The target is an acyl carrier protein from Myxococcota.

Target sequence: MQRSELFEMFQRMATEIAEKDFSGVTQDSNIQELGLDSLSTLELVGAMERELGVQIPDEQLVGIQTVGQLLELVENRMA

Starting minibinder sequence: SFEEIFRRFNSRELKLHFIRFVRKFLEFKRGRRSEEELEELMEDREDFRETFMENGFSMEEFAEFIEEIMSRR

All structures and outcomes here come from computation, and none was measured.

## Design 1: R73N

When introduced into the starting binder, R73N had no appreciable effect on predicted binding. The binder's C-terminal Arg73 had only grazed target Ile17, and Asn73 made no lasting contact, so there was apparently little to lose. The starting design remained the running best.

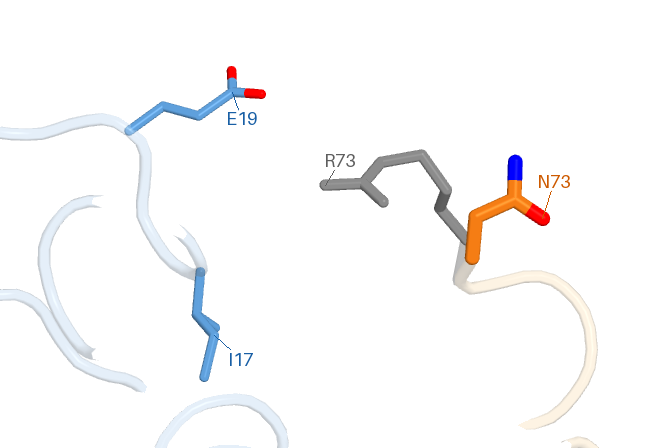
R73N near target Ile17 and Glu19, with the old side chain in gray, the new one in orange and target residues in blue. In every panel, a dashed line is a polar contact in that particular model; a bond that most other predictions lack is treated as absent in the text.

## Design 2: K15V, I19Q, L26E

The K15V/I19Q/L26E variant, set against the running best, was predicted to be a far weaker binder and was discarded. On binder helix 2, Lys15 had rested on target Val62, Ile19 against Leu42, Asp58, Leu61 and Val62, and Leu26 against Leu42 and Glu43.

The variant could not be placed reliably on the target, so its contacts are unknown. Plausibly, polar Gln19 suited the mostly hydrophobic patch poorly and Glu26 was repelled by target Glu43, but neither was tested alone.

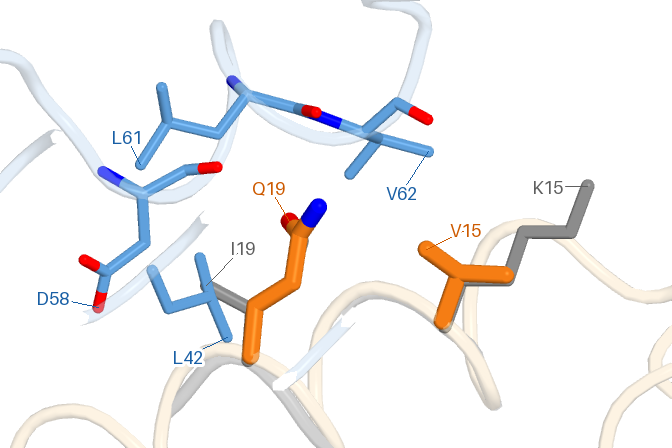
I19Q and K15V laid onto the earlier design's pose, with target Leu42, Asp58, Leu61 and Val62.

## Design 3: R12E, H17A, R72Y

In terms of modelled binding, R12E, H17A and R72Y left the binder on par with the running best and were not kept. On helix 2, Glu12 still touched target Val62 but lacked arginine's hydrogen bond to the Glu59 backbone, while position 17 stayed off the interface.

In the binder's tail, Tyr72 gave up arginine's salt bridge to target Asp37, retained the Leu39 and Ser40 contacts, and added a hydrogen bond to Glu43. Gains and losses may have cancelled.

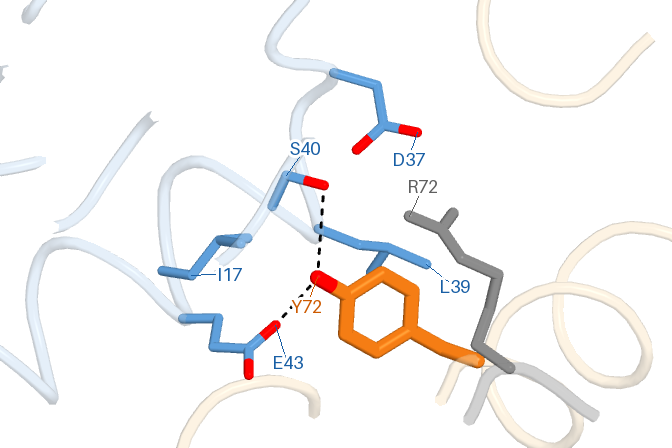
R72Y beside target Asp37, Leu39, Ser40 and Glu43.

## Design 4: R12E, I19L, R30Q

Together, R12E, I19L and R30Q were expected to weaken binding and were dropped. Glu12 again lost the backbone hydrogen bond. Gln30, further along helix 2, replaced a like-charge encounter with target Arg50 by a hydrogen bond, although binder Arg32 then approached that same arginine.

Leu19 touched the same target residues as Ile19. Its different branching may have fitted less well, but the contacts do not single out a cause.

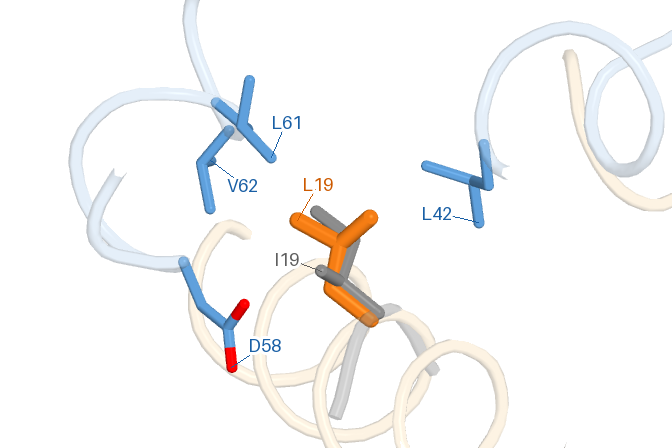
I19L against target Leu42, Asp58, Leu61 and Val62.

## Design 5: E27R, R30G, R72Y

For E27R, R30G and R72Y, the computed verdict was essentially no change, so the running best stood. Position 27 on helix 2 had no stable target partner before or after. Gly30 removed both the repulsion from target Arg50 and the packing against it, and Tyr72 again exchanged target Asp37 for Glu43. These looked like roughly even trades.

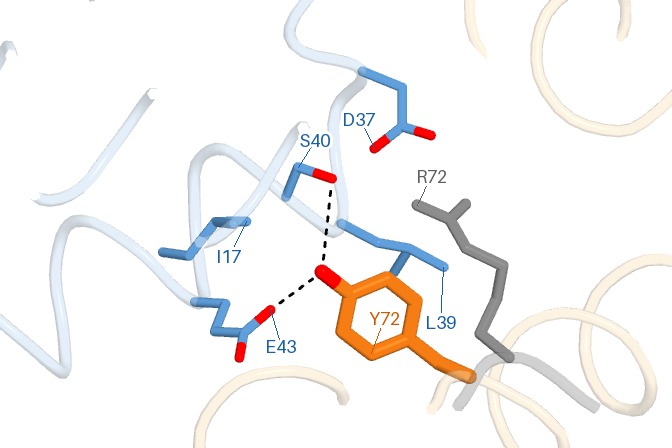
R72Y with target Ile17, Asp37, Leu39, Ser40 and Glu43.

## Design 6: F18Y

Grafting F18Y onto the running best improved its predicted grip on the target, and the substitution was carried forward. Phe18, on helix 2, had simply leaned on target Ser38. Tyr18 kept that contact, reached Leu42, and hydrogen-bonded to Ser38 and the Leu39 backbone.

Only a hydroxyl was added. The likely lesson is that a ring already lying beside a polar group can gain a hydrogen bond without sacrificing its packing.

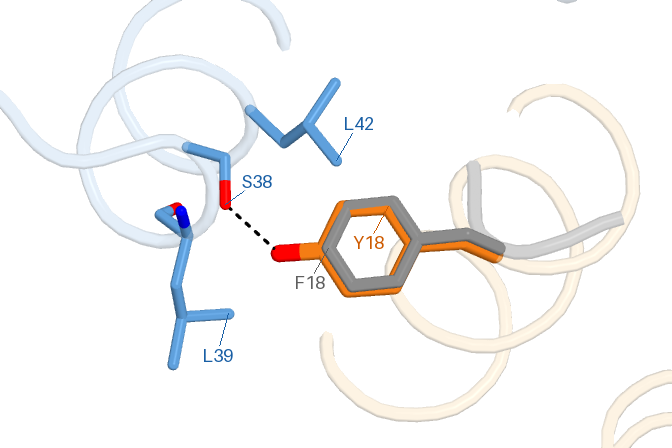
F18Y beside target Ser38, Leu39 and Leu42.

## Design 7: M42S

Introducing M42S made no real difference to modelled binding, and it was not retained. Neither methionine nor serine at this helix 3 position engaged the target, which probably explains the indifference.

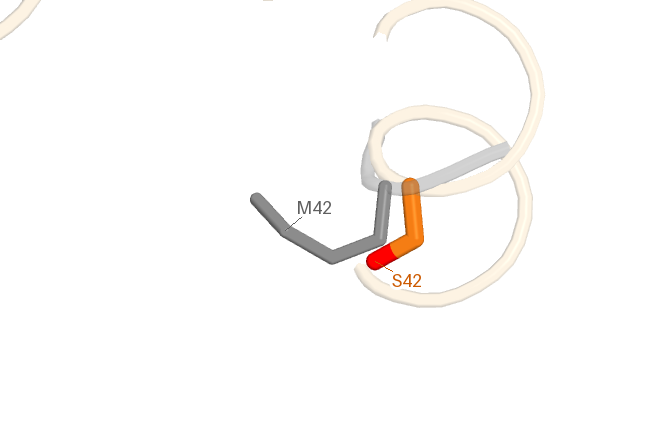
M42S, with no target residue near enough to draw.

## Design 8: E3D, R12T, V22I

Compared with the running best, the E3D/R12T/V22I variant was a much weaker binder in the prediction and was rejected. Glu3, on helix 1, had hydrogen-bonded to both the side chain and backbone of target Ser38, whereas the shorter Asp3 held only the backbone. Thr12 lost touch with target Glu59 and Val62, and binder Tyr18 lost its bond to the target Leu39 backbone.

Ile22, on helix 2, met target Leu39 and Leu42 as valine had, but with more bulk. Crowding there or the shorter reach of Asp3 could have contributed, though the effects cannot be separated.

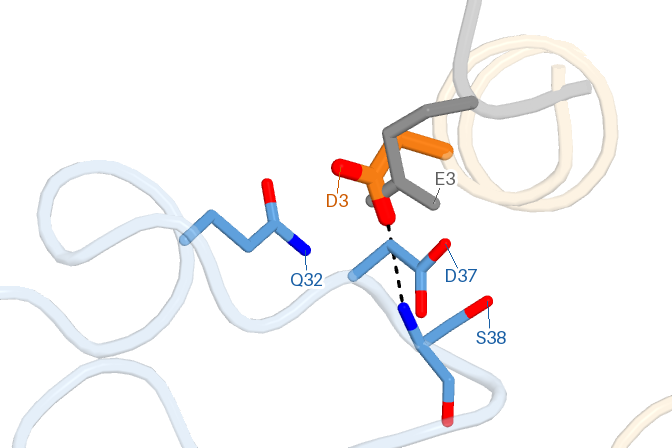
E3D near target Gln32, Asp37 and Ser38.

## Design 9: E3H, F6T, R72K

For predicted binding, E3H, F6T and R72K made the binder inferior to the running best, and none was kept. His3 lost glutamate's hydrogen bonds to target Ser38, and Thr6 only brushed that serine where Phe6 had packed against it. Lys72 preserved the salt bridge to target Asp37 but not the hydrogen bond to Ser40.

Helix 1 had largely let go of target Ser38, and a new salt bridge from binder Arg73 to target Glu43 apparently could not offset the combined losses.

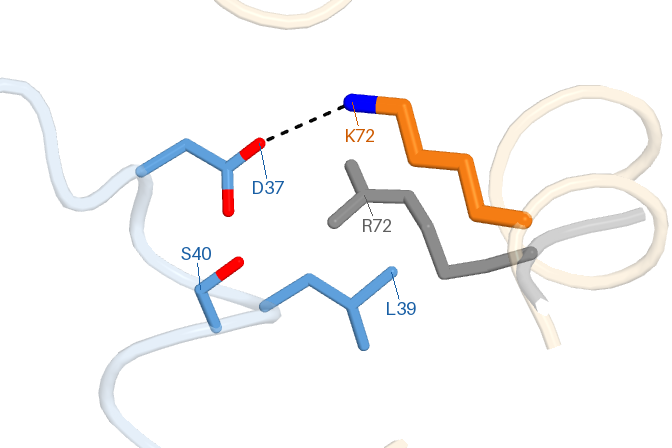
R72K beside target Asp37, Leu39 and Ser40.

## Design 10: E3A, Y18F, R20M

The combination of E3A, Y18F and R20M was expected to reduce binding and was set aside. Ala3 made no lasting contact and Phe18 lacked the hydroxyl, so both positions stopped hydrogen-bonding to target Ser38. Met20, on helix 2, lay against target Asp58, which Arg20 had only skimmed in the running best. The losses at Ser38 seem the likelier cause, since tyrosine had already beaten phenylalanine at position 18 in isolation.

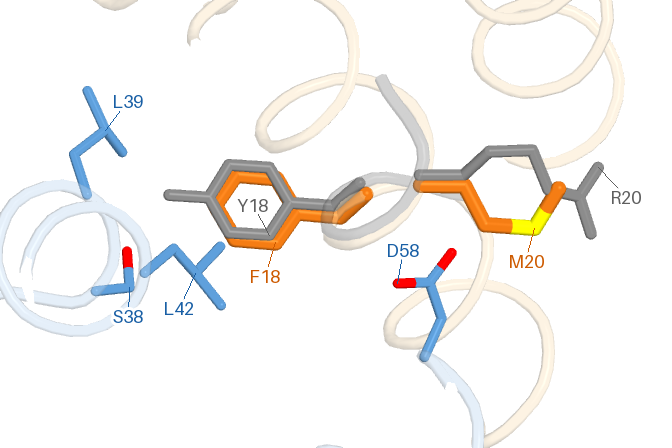
Y18F and R20M with target Ser38, Leu39, Leu42 and Asp58.

## Design 11: K15E

The prediction for K15E was no meaningful change from the running best, so Lys15 stayed. Glu15 still lay against target Val62 and added a hydrogen bond to the Gly63 backbone, while binder Arg12 lost its bond to the target Glu59 backbone. Tolerance of this reversal suggests that charge mattered little at position 15.

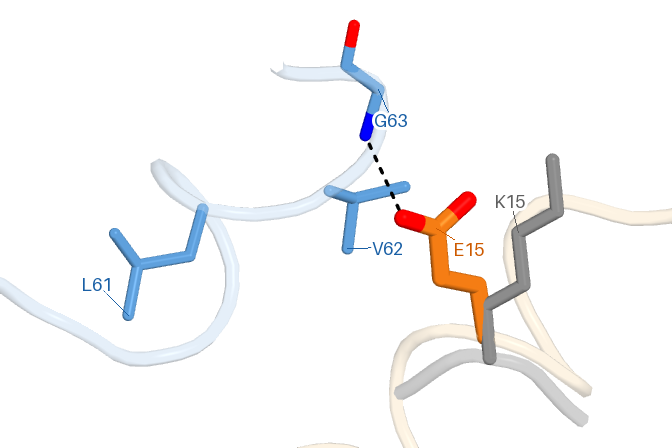
K15E near target Leu61, Val62 and Gly63.

## Design 12: F2L, R12P, R72Y

Adding F2L, R12P and R72Y tightened the binder's modelled hold on the target, and this became the running best. Leu2, on helix 1, covered target Leu39 as phenylalanine had. Pro12 lost the bond to the target Glu59 backbone and scarcely reached Val62. Tyr72 gave up target Asp37 but lay across Leu39, Ser40 and Glu43, hydrogen-bonding to the serine and glutamate.

Nearby charges also rearranged. Binder Glu27 formed a salt bridge with target Arg50, and binder Arg30 left that arginine to pair with target Glu43. This better pairing may have helped, although binder Arg32 moved close to Arg50 and binder Tyr18 lost its bond to the target Leu39 backbone. No single substitution can take the credit, and R72Y had already appeared in neutral designs.

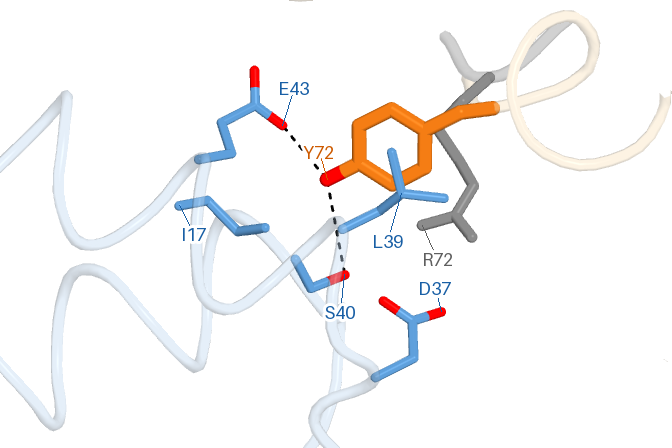
R72Y among target Asp37, Leu39, Ser40 and Glu43.

## Design 13: F6M

Placed in this binder, F6M left computed binding about the same and was not adopted. Met6 packed against target Ser38 just as Phe6 had, suggesting that a sizeable nonpolar side chain was enough without an aromatic ring.

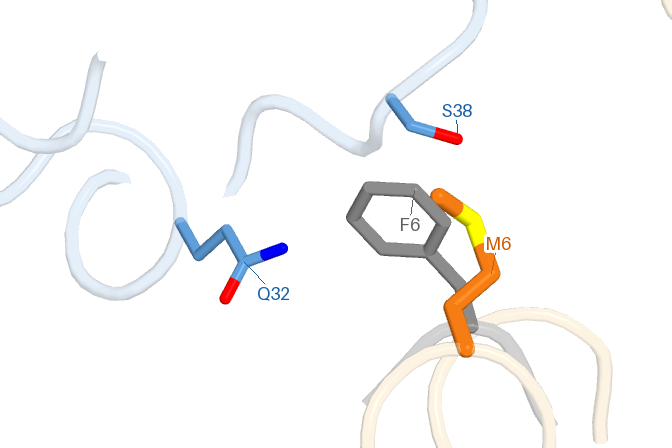
F6M near target Gln32 and Ser38.

## Design 14: R7N, K15I, S71N

The R7N/K15I/S71N variant was predicted to bind about as well as the running best, which stayed in place. Asn7, on helix 1, turned a glancing contact with target Gln32 into a hydrogen bond, and binder Glu3 also bonded to that glutamine. Ile15 maintained the contact with target Val62, and position 71 on helix 4 remained uninvolved. The new bonds perhaps only replaced bonds to water.

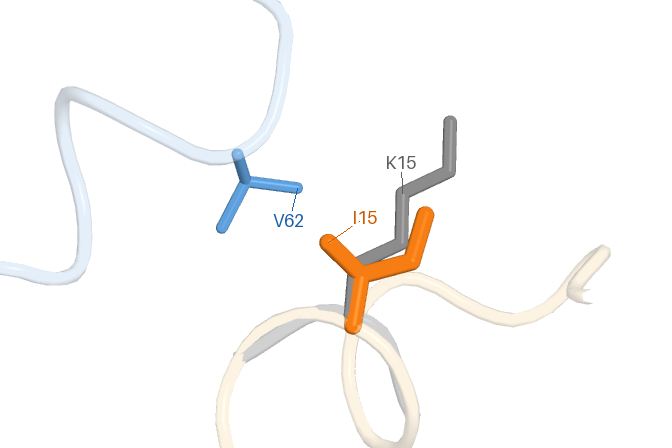
K15I against target Val62.

## Design 15: Y18W

In modelled binding, Y18W left the binder behind the running best, so Tyr18 was retained. Trp18 touched target Ser38 and Leu42 but lost the hydrogen bond to Ser38. As with phenylalanine, ring packing apparently could not replace a well-placed hydroxyl.

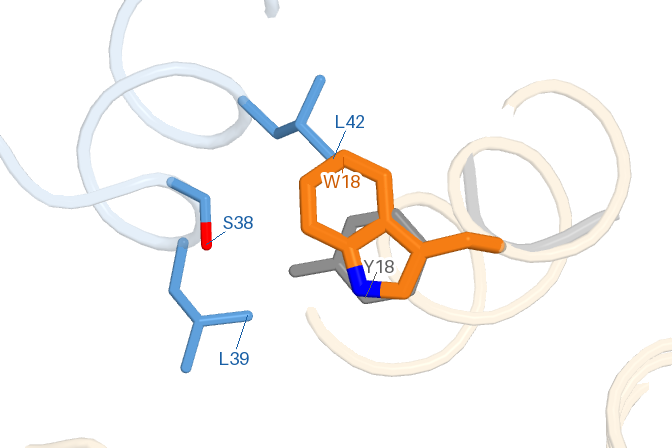
Y18W beside target Ser38, Leu39 and Leu42.

## Design 16: Y72F

Y72F was expected to leave binding much as it was and was not taken up. Phe72 stayed on target Leu39 and Ser40 but lost the hydrogen bonds to Ser40 and Glu43, and the salt bridge between binder Glu27 and target Arg50 also disappeared. Unlike the hydroxyl at position 18, this one seemed dispensable.

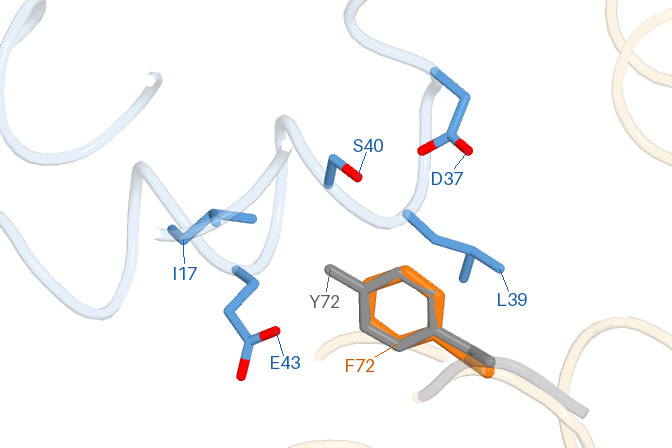
Y72F with target Asp37, Leu39, Ser40 and Glu43.

## What the predictions favor

The best overall was design 12, which carried F2L, R12P, F18Y and R72Y and was predicted to bind better than the start.

Final sequence: SLEEIFRRFNSPELKLHYIRFVRKFLEFKRGRRSEEELEELMEDREDFRETFMENGFSMEEFAEFIEEIMSYR

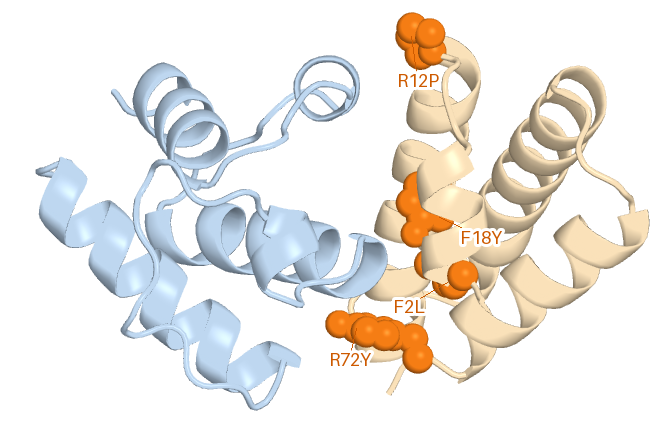
The final complex, with the target in pale blue, the binder in pale orange and side chains that differ from the start as orange spheres.

The predictions favor a hydrophobic face on binder helix 2, with Leu16, Ile19, Val22 and Leu26 covering target Leu39, Leu42, Leu61 and Val62. Binder Leu2, Ile69 and an aromatic residue at 72 complete the packing around Leu39. Binder Arg23 forms salt bridges to target Glu49 and Asp58, though it was never varied.

Target Ser38 appears to want hydrogen-bonding partners. The clearest preference is for tyrosine at binder position 18, over phenylalanine or tryptophan. Glutamate at 3 and a large nonpolar residue at 6 also look useful, on less direct evidence. Binder positions 15, 42 and 73 tolerated single substitutions.

The predictions argue against stripping hydrogen bonds from target Ser38. They also suggest avoiding polar residues at binder positions 19 and 26, and even conservative swaps at 19 and 22, although those fared poorly only in combination and were never tried alone.